# RuvC and a nanobody binder: interface replacements

The target is the crossover junction endodeoxyribonuclease RuvC from Actinomycetes, possibly one domain of it. RuvC enzymes cut the four-way DNA junctions formed during recombination. The binder is a nanobody, numbered here straight along its chain rather than by an antibody scheme.

Target, RuvC: MRVVGVDPGLTMCGLAAVDVETNRRATLVDVTVVGTPPDVPLDKRLLAIAEGIDAWLDRHEPDVVAIERVFSQLNVSTVMGTAQASGIVIAAAARRGIPVALHTP

Binder, starting design: DVQLQASGGGSVQAGGSLRLSCVASQNNVFKNWGGWYRQVPGSQRERVALIITRYKDYAGSVEGRFTISRDNAKNSIYLQMNNLKPEDSAVYYCRAFFPKEYWGQGTQVTVSS

Co-folded model of the target and the binder:
Amino acid sequence: MRVVGVDPGLTMCGLAAVDVETNRRATLVDVTVVGTPPDVPLDKRLLAIAEGIDAWLDRHEPDVVAIERVFSQLNVSTVMGTAQASGIVIAAAARRGIPVALHTP
Amino acid sequence: DVQLQASGGGSVQAGGSLRLSCVASQNNVFKNWGGWYRQVPGSQRERVALIITRYKDYAGSVEGRFTISRDNAKNSIYLQMNNLKPEDSAVYYCRAFFPKEYWGQGTQVTVSS
């Protein structure tokens, strides 16, 4: 089973691909970061995340996408960006018929 | 540490062309994002062109005349500047964000009428 793991964010969006066996052995296939500067307009930042996740899903063709769930209220601007990036990832997976699993830290 | 080396600037008459290059000292620096900016003395740096995965974005003043491109094998981005105008004269800086900000040292472009 191939899993794409996502650590969502506008400034730094982490992407991983991992192969998980029935015995729960995991092998890292690939990892990258899609990052956007804060001074770039929001629409371009979201576009970068969307293009990055689309390319990643096309390349790795995972069975499931796992996303770290956003729950913090201590930094509103960071929470907003994380939620926006998560939405982009969820939509990209849904468009491809790939199930999404949400994880809490 | 990542270093960016910009080159290709020079003097040219209006209507001419130049190609700027920016080479990163490490792999994958420009894989997902790269940018060209320019600055005239006494002004803030302005965005000229971005390359974001497959997407390219240009300032309105250069659209149709400038083309940004990337060669991941050479860890490089480029700016092809055609039909140059005197108002394009500036120091041109390349920028990377991975996920820390990096700037090239700049390359001077001077366009005479």

## The site

The target offers three kinds of surface. One is a strand and loop stretch running from V33 to V40, with T11 and M12 beside it. The second is a helical patch around K44, L47, A48 and E51. The third is a charged fringe that includes D39, D58 and R59.

In the starting design, binder F97 sits among T11, G35, T36, P37 and P38, and W33 lies against P37 and V40. N32 hydrogen-bonds to the backbone of V33. R95 forms a salt bridge with D39, D57 with K44, and R54 with E51. I52 touches A48, Y55 touches L47, and T53 rests on E51. K31 is close to the like-charged R59.

All structures and all effects on binding given here come from a predictive model; none has been measured at the bench.

Each trial alters the working design, meaning the best one so far.

## Trial 1: N28G, P99A

These two CDR replacements leave the predicted binding about where it was, so the working design stays as it is. N28 has no lasting contact with the target, and neither does G28. P99 rests on M12, while the smaller A99 only grazes it. Losing that little contact seems to cost nothing overall, though the pairing could hide opposing effects.

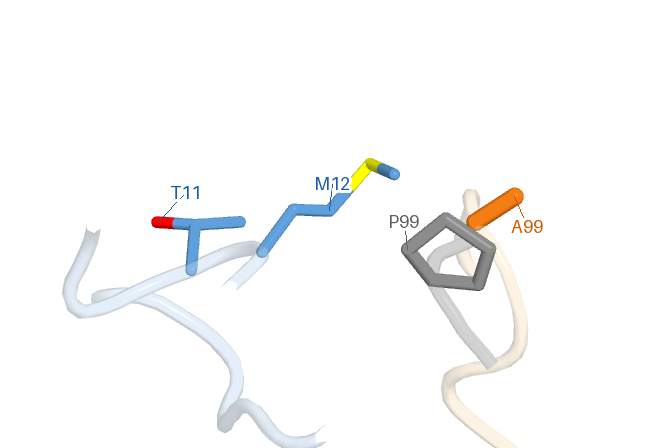
Close-up of P99A near target residues T11 and M12, with the old side chain in gray, the new one in orange and the target's residues in blue. Each close-up shows one of several predicted models, with close polar atoms joined by dashes; only those that persist from model to model count as bonds in the text.

## Trial 2: I52L, K100G

With I52L in CDR2 and K100G in CDR3, the complex is predicted to be far more stable, and both replacements are carried forward. I52 touches only A48; L52 reaches L47 as well. Position 100 has no lasting target contact before or after. Nearby, the backbones of T53, R54 and Y55 all gain hydrogen bonds to E51, while the R54 side chain gives up its salt bridge there. Leucine's added greasy contact may help, but the trial cannot divide the gain between the two replacements.

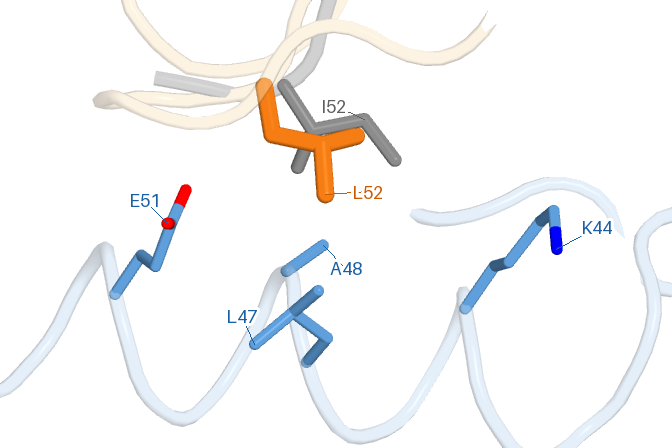
Close-up of I52L with target residues K44, L47, A48 and E51.

## Trial 3: F30V, R54S

This pair makes a poorer predicted binder, and the working design is kept. F30 does not touch the target, and nor does V30. R54 now pairs with D58 through its charge, and its backbone hydrogen-bonds to E51. S54 keeps the backbone bond and adds a side-chain hydrogen bond to E51, but an uncharged serine cannot replace the salt bridge. That loss may matter, although F30V is an equally open suspect.

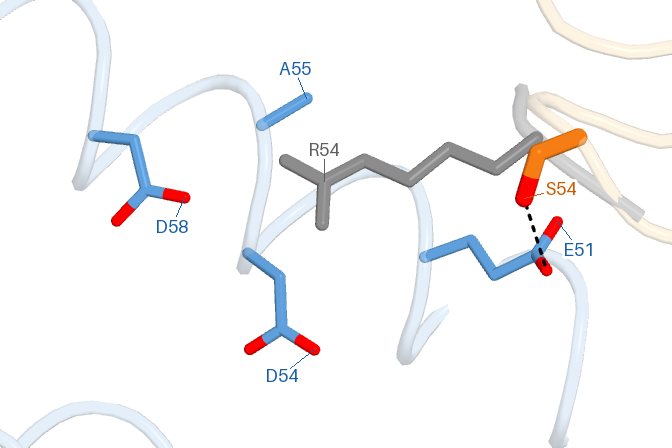
Close-up of R54S with target residues E51, D54, A55 and D58.

## Trial 4: N32E, W33H, T53S

The calculation strongly disfavors this trio, and the working design is unchanged. Before the replacements, N32 hydrogen-bonds to T32 and to the backbone of V33, W33 lies against P37, and T53 rests on E51. Afterwards the model settles on no reliable placement, so the new contacts cannot be read. One plausible contributor is N32E, which puts a negative charge where a neutral side chain was bonding, but the three are not separated.

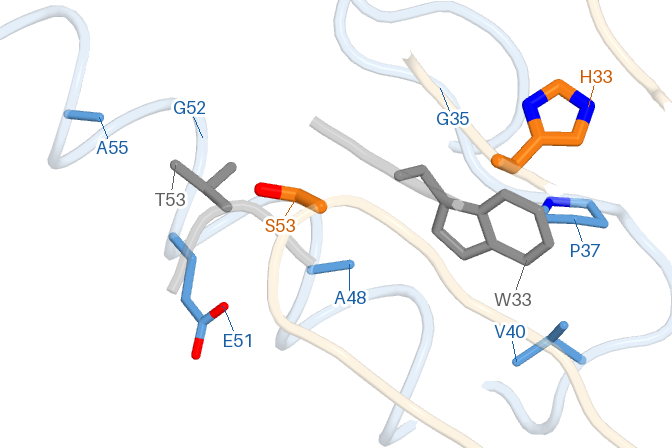
Close-up of W33H and T53S with target residues G35, P37, V40, A48, E51, G52 and A55.

## Trial 5: R54S

Tested alone, R54S is predicted to bind about as tightly as the working design, which stays in place. The contacts change just as in trial 3: the salt bridge with D58 goes, and a serine hydrogen bond to E51 arrives. The two may roughly offset each other. The loss in trial 3 therefore needs F30V, by itself or in combination, even though residue 30 touches nothing on the target.

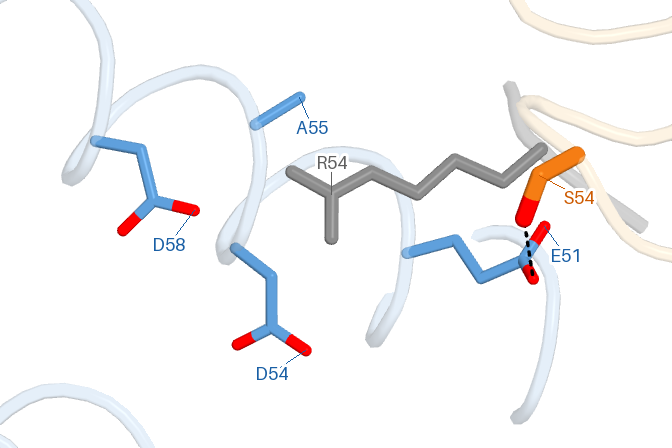
Close-up of R54S on its own, with target residues E51, D54, A55 and D58.

## Trial 6: W33Y, P99A

No clear change is predicted for this pair, and the working design stands. Y33 keeps the contact with P37 and adds V40, while A99, like P99, makes only slight contact with M12. Elsewhere D57 loses its salt bridge with K44 and F97 loses P38. Gains and losses may balance, but the contacts do not show which replacement contributes what.

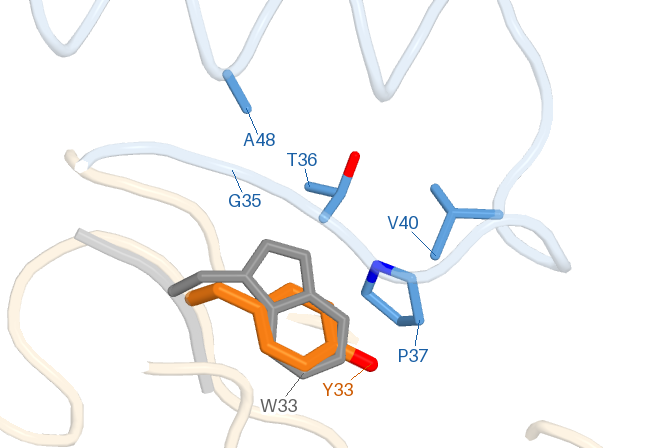
Close-up of W33Y with target residues G35, T36, P37, V40 and A48.

## Trial 7: P99A

By itself, P99A comes out ahead in the prediction and joins the working design. A99 lightly touches both M12 and V33, where P99 only brushes M12. The D57 salt bridge with K44 disappears here too, so the contacts do not really explain the gain. Set beside trial 6, the result suggests that W33Y cancels the benefit of P99A.

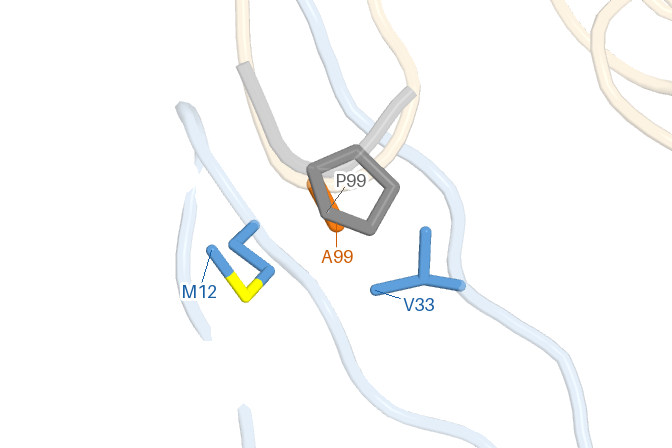
Close-up of P99A with target residues M12 and V33.

## Trial 8: N28G, W33Y, K56I

Together these three are predicted to weaken binding, and none is kept. Positions 28 and 56 make no lasting target contact in either form. Y33 holds on to P37, as W33 does, but R47 loses P41 and F97 loses P38. Tyrosine's smaller aromatic surface may support this proline-rich stretch less well, though the other two replacements could also play a part.

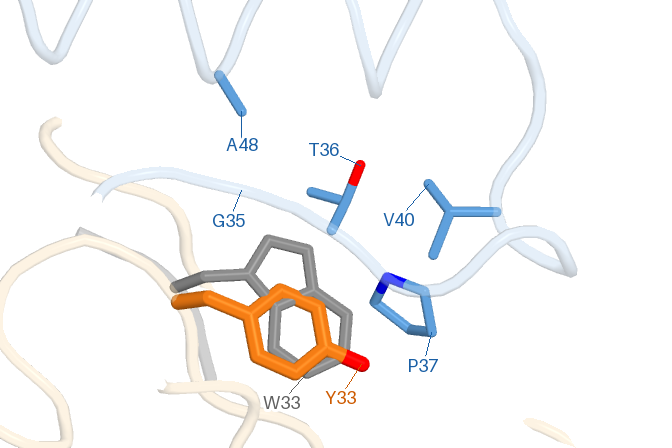
Close-up of W33Y with target residues G35, T36, P37, V40 and A48, from the trial that also carries N28G and K56I.

## Trial 9: F30V, T53G

The complex is predicted to be greatly destabilized by this pair, so the working design remains. T53 rests on E51 and bonds to it through its backbone; G53 merely grazes E51. R54 regains a salt bridge with E51, but N32 loses V34, R47 loses P41, and L52 trades L47 for K44. With no side chain, glycine probably gives up useful contact at 53. F30V is present too, so the blame is shared.

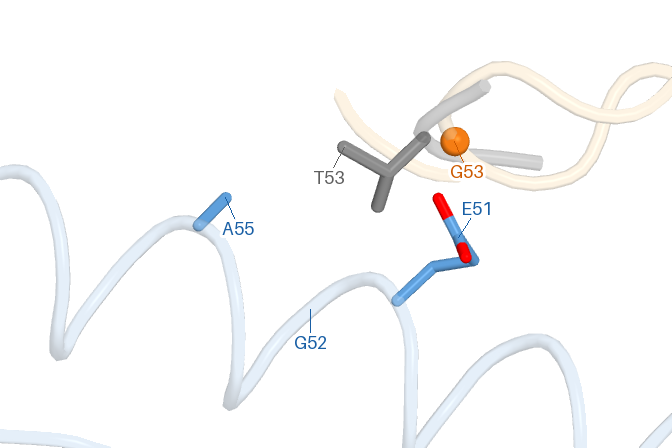
Close-up of T53G with target residues E51, G52 and A55.

## Trial 10: N32G

This single replacement is a far poorer predicted binder and is dropped. In the working design N32 lies against V34, and G32 has no lasting contact at all. W33 gains T36 and D57 recovers its salt bridge with K44, yet neither makes up the difference. The likeliest reason is the missing side chain, which leaves nothing to fill or bond at this spot.

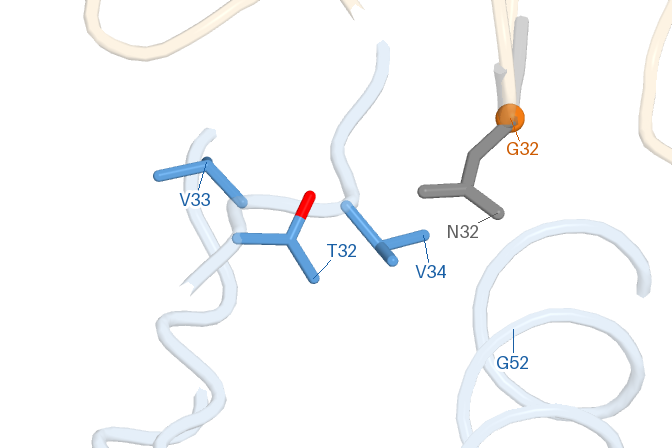
Close-up of N32G with target residues T32, V33, V34 and G52.

## Trial 11: N28G, W33Y, R54S

The prediction puts this trio behind the working design, which is retained. Y33 still meets P37, and S54 adds its hydrogen bond to E51. Y37 and R47 gain hydrogen bonds to D39, the latter to its backbone. Against that, L52 loses L47, Y55 loses its backbone bond to E51, and D57 moves off K44. Loosened contact with the helical patch may outweigh the new polar bonds, but no one replacement can be held responsible.

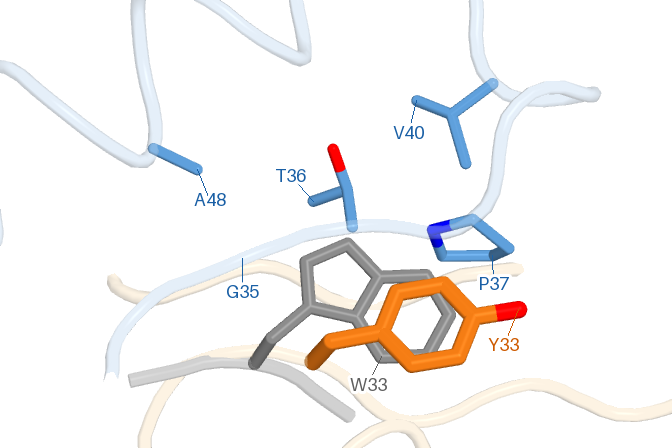
Close-up of W33Y with target residues G35, T36, P37, V40 and A48, from the trial that also carries N28G and R54S.

## Trial 12: L52F

L52F is predicted to bind more weakly, and L52 stays. The leucine touches L47 and A48; the phenylalanine keeps A48 but swaps L47 for K44. Y55 loses K44 and R47 loses P41, while W33 gains T36 and D57 regains its salt bridge. The larger aromatic ring seems to suit this small greasy patch less well than leucine does.

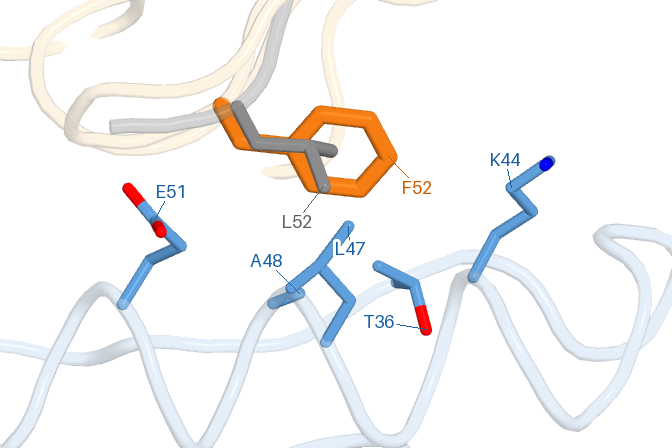
Close-up of L52F with target residues T36, K44, L47, A48 and E51.

## Trial 13: T53E, R54S

This CDR2 pair is disfavored by the calculation and goes no further. E53 keeps the contact and backbone bond to E51 and also reaches A55, and S54 hydrogen-bonds to E51. More contact does not help here, perhaps because E53 sets a second negative charge beside E51. R54S made little difference alone in trial 5, which points toward T53E, though that test used an earlier working design.

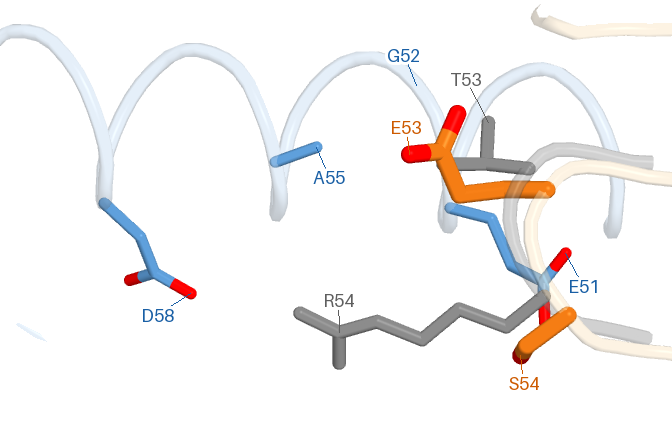
Close-up of T53E and R54S with target residues E51, G52, A55 and D58.

## Trial 14: R95Y

Replacing R95 with tyrosine is predicted to destabilize the complex severely, so the arginine is kept. R95 lies against P37 and forms a salt bridge with D39. With Y95 the model finds no dependable placement. Tyrosine carries no positive charge to answer D39, which is the probable reason.

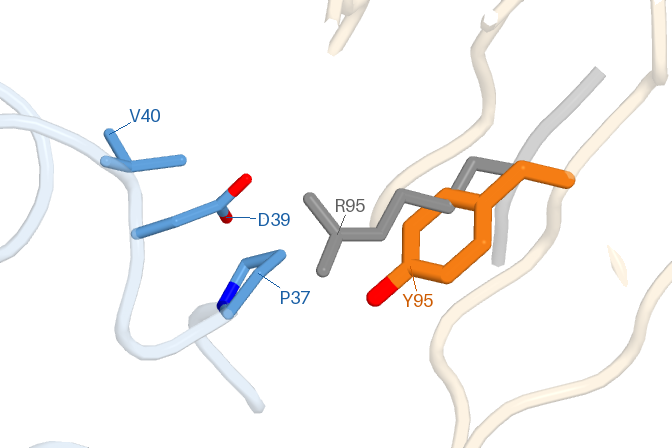
Close-up of R95Y with target residues P37, D39 and V40.

## Trial 15: L52N, Y55S, F97I

As a set, these three give a better predicted binder, and all are carried forward. N52 keeps A48 but loses L47. S55 gives up Y55's contacts with K44 and L47, keeps the backbone bond to E51, and adds a side-chain hydrogen bond to it. I97 drops T11 and P38 but picks up M12. N32 also hydrogen-bonds to T32 and to the backbone of V33 again. The added polar bonds may account for the gain, but the trial does not say which replacement matters.

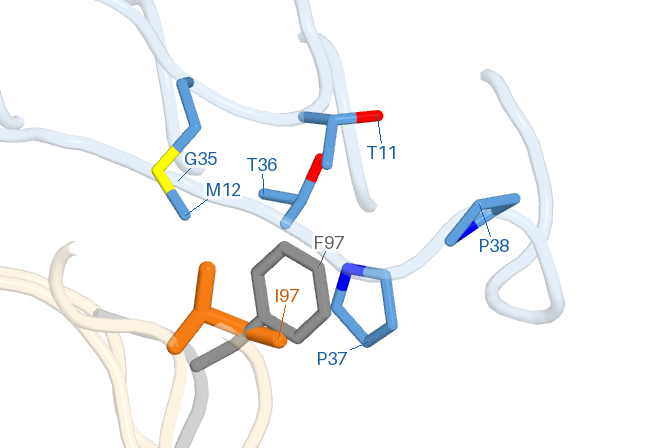
Close-up of F97I with target residues T11, M12, G35, T36, P37 and P38.

## Trial 16: D57N, I97L, F98I

This trio falls far behind in the prediction, and the working design holds. Before it, D57 pairs with K44, I97 touches M12, G35, T36 and P37, and F98 only grazes M12. No trustworthy placement follows. Neutral N57 cannot form the salt bridge with K44, a reasonable partial explanation, but the CDR3 replacements are not ruled out.

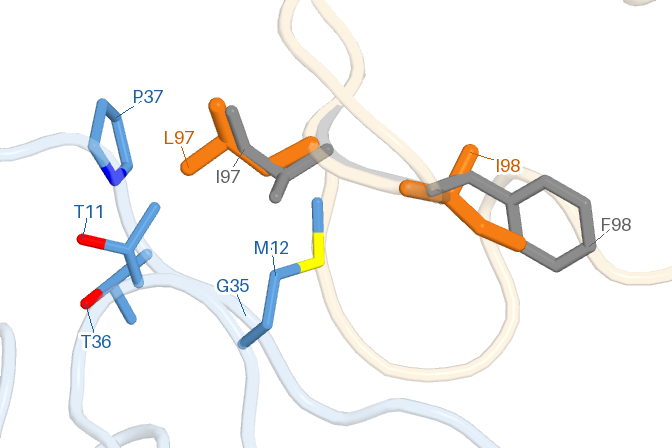
Close-up of I97L and F98I, laid onto the earlier design's pose, with target residues T11, M12, G35, T36 and P37.

## Trial 17: S55Y

Putting tyrosine back at 55 is strongly disfavored by the calculation, and S55 stays. The serine bonds to E51 through both backbone and side chain; with Y55 the model yields no placement firm enough to read. Tyrosine did sit here earlier, beside L52 and F97, so the penalty may come from placing its bulk alongside N52 and I97.

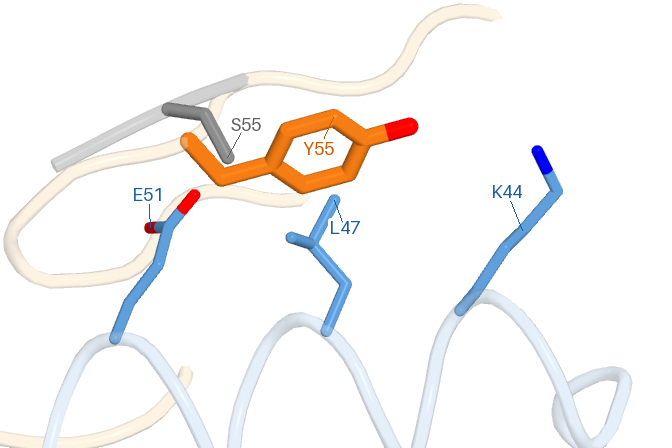
Close-up of S55Y, laid onto the earlier design's pose, with target residues K44, L47 and E51.

## Trial 18: N32Y, R95N

Much weaker binding is predicted for this pair, and neither replacement is adopted. N32 bonds to T32 and to the backbone of V33 and rests on V34, while R95 pairs with D39. Both sets of contacts become unreadable as the predicted placement turns unreliable. Losing the arginine's charge is a likely part of the cause, and a bulky ring in place of N32 may be another.

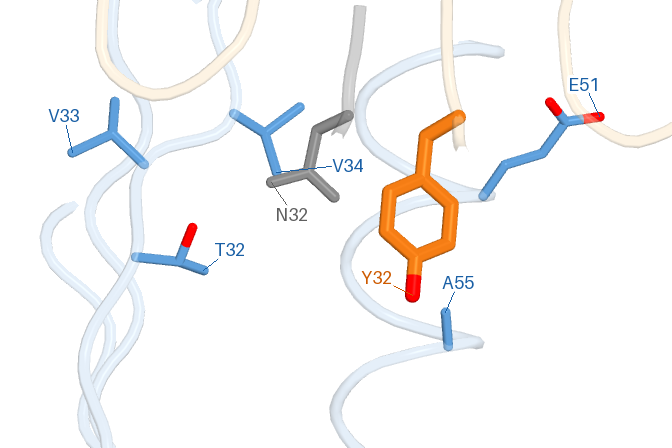
Close-up of N32Y with target residues T32, V33, V34, E51 and A55.

## Trial 19: N52L, I97F

This pair is predicted to bind more tightly, and it enters the working design. L52 touches L47, A48 and E51, where N52 reaches only A48. F97 regains T11 and P38 while giving up M12. Larger greasy side chains on both patches plausibly explain the gain, though the two are not separated. The result differs from the trial 7 design only by Y55S, and it stands two predicted gains above it, so serine at 55 appears helpful beside L52 and F97.

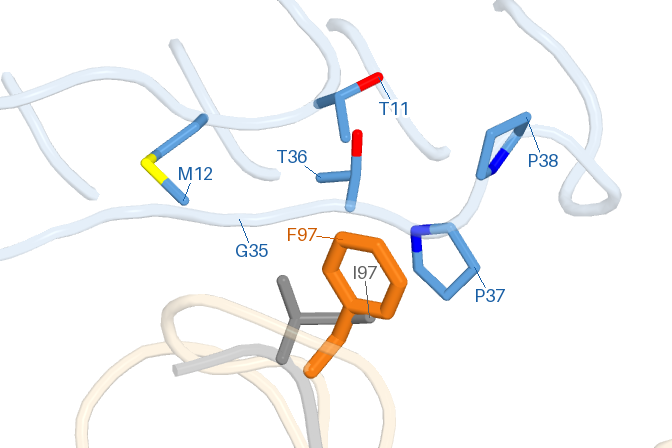
Close-up of I97F with target residues T11, M12, G35, T36, P37 and P38.

## The overall best design

The design from trial 19 is the best of the run and is predicted to bind far better than the start. It differs from the start by I52L, Y55S, P99A and K100G.

Binder, final design: DVQLQASGGGSVQAGGSLRLSCVASQNNVFKNWGGWYRQVPGSQRERVALILTRSKDYAGSVEGRFTISRDNAKNSIYLQMNNLKPEDSAVYYCRAFFAGEYWGQGTQVTVSS

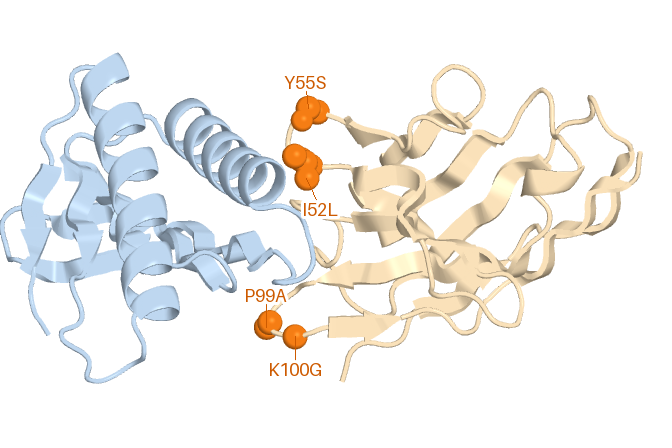
The whole final complex, with the target in pale blue, the binder in pale orange and the side chains that differ from the start as orange spheres.

## What this target wants from a binder

The predictions favor a binder that grips both the proline-rich strand and loop and the helical patch, with charges matched around them.

On the strand side, position 32 wants asparagine: glycine alone fails badly, and glutamate and tyrosine appear only in failing groups. Position 33 favors tryptophan against P37. Tyrosine there never brings a gain, though it was always tested in company. Position 97 wants a sizable greasy side chain, with phenylalanine or isoleucine both workable. Position 95 needs arginine facing D39, since tyrosine alone fails and asparagine fails in a pair.

On the helical side, position 52 suits leucine over L47 and A48; phenylalanine is worse, and asparagine is tolerated in one combination. Serine at 55 bonds well with E51, while tyrosine's fate depends on its neighbors. Threonine is the safest choice at 53, although its alternatives were never tested alone. Aspartate at 57 matches K44, but its importance remains unproven. Position 54 is more forgiving, since serine alone changes little.

Alanine at 99 helps when tested alone, whereas the share owed to glycine at 100 is unknown. Avoid adding negative charge near E51, removing the positive charge opposite D39, or stripping the side chain at 32. Residues that never touch the target also deserve care: F30V appears only in losing pairs, and the contacts do not explain why.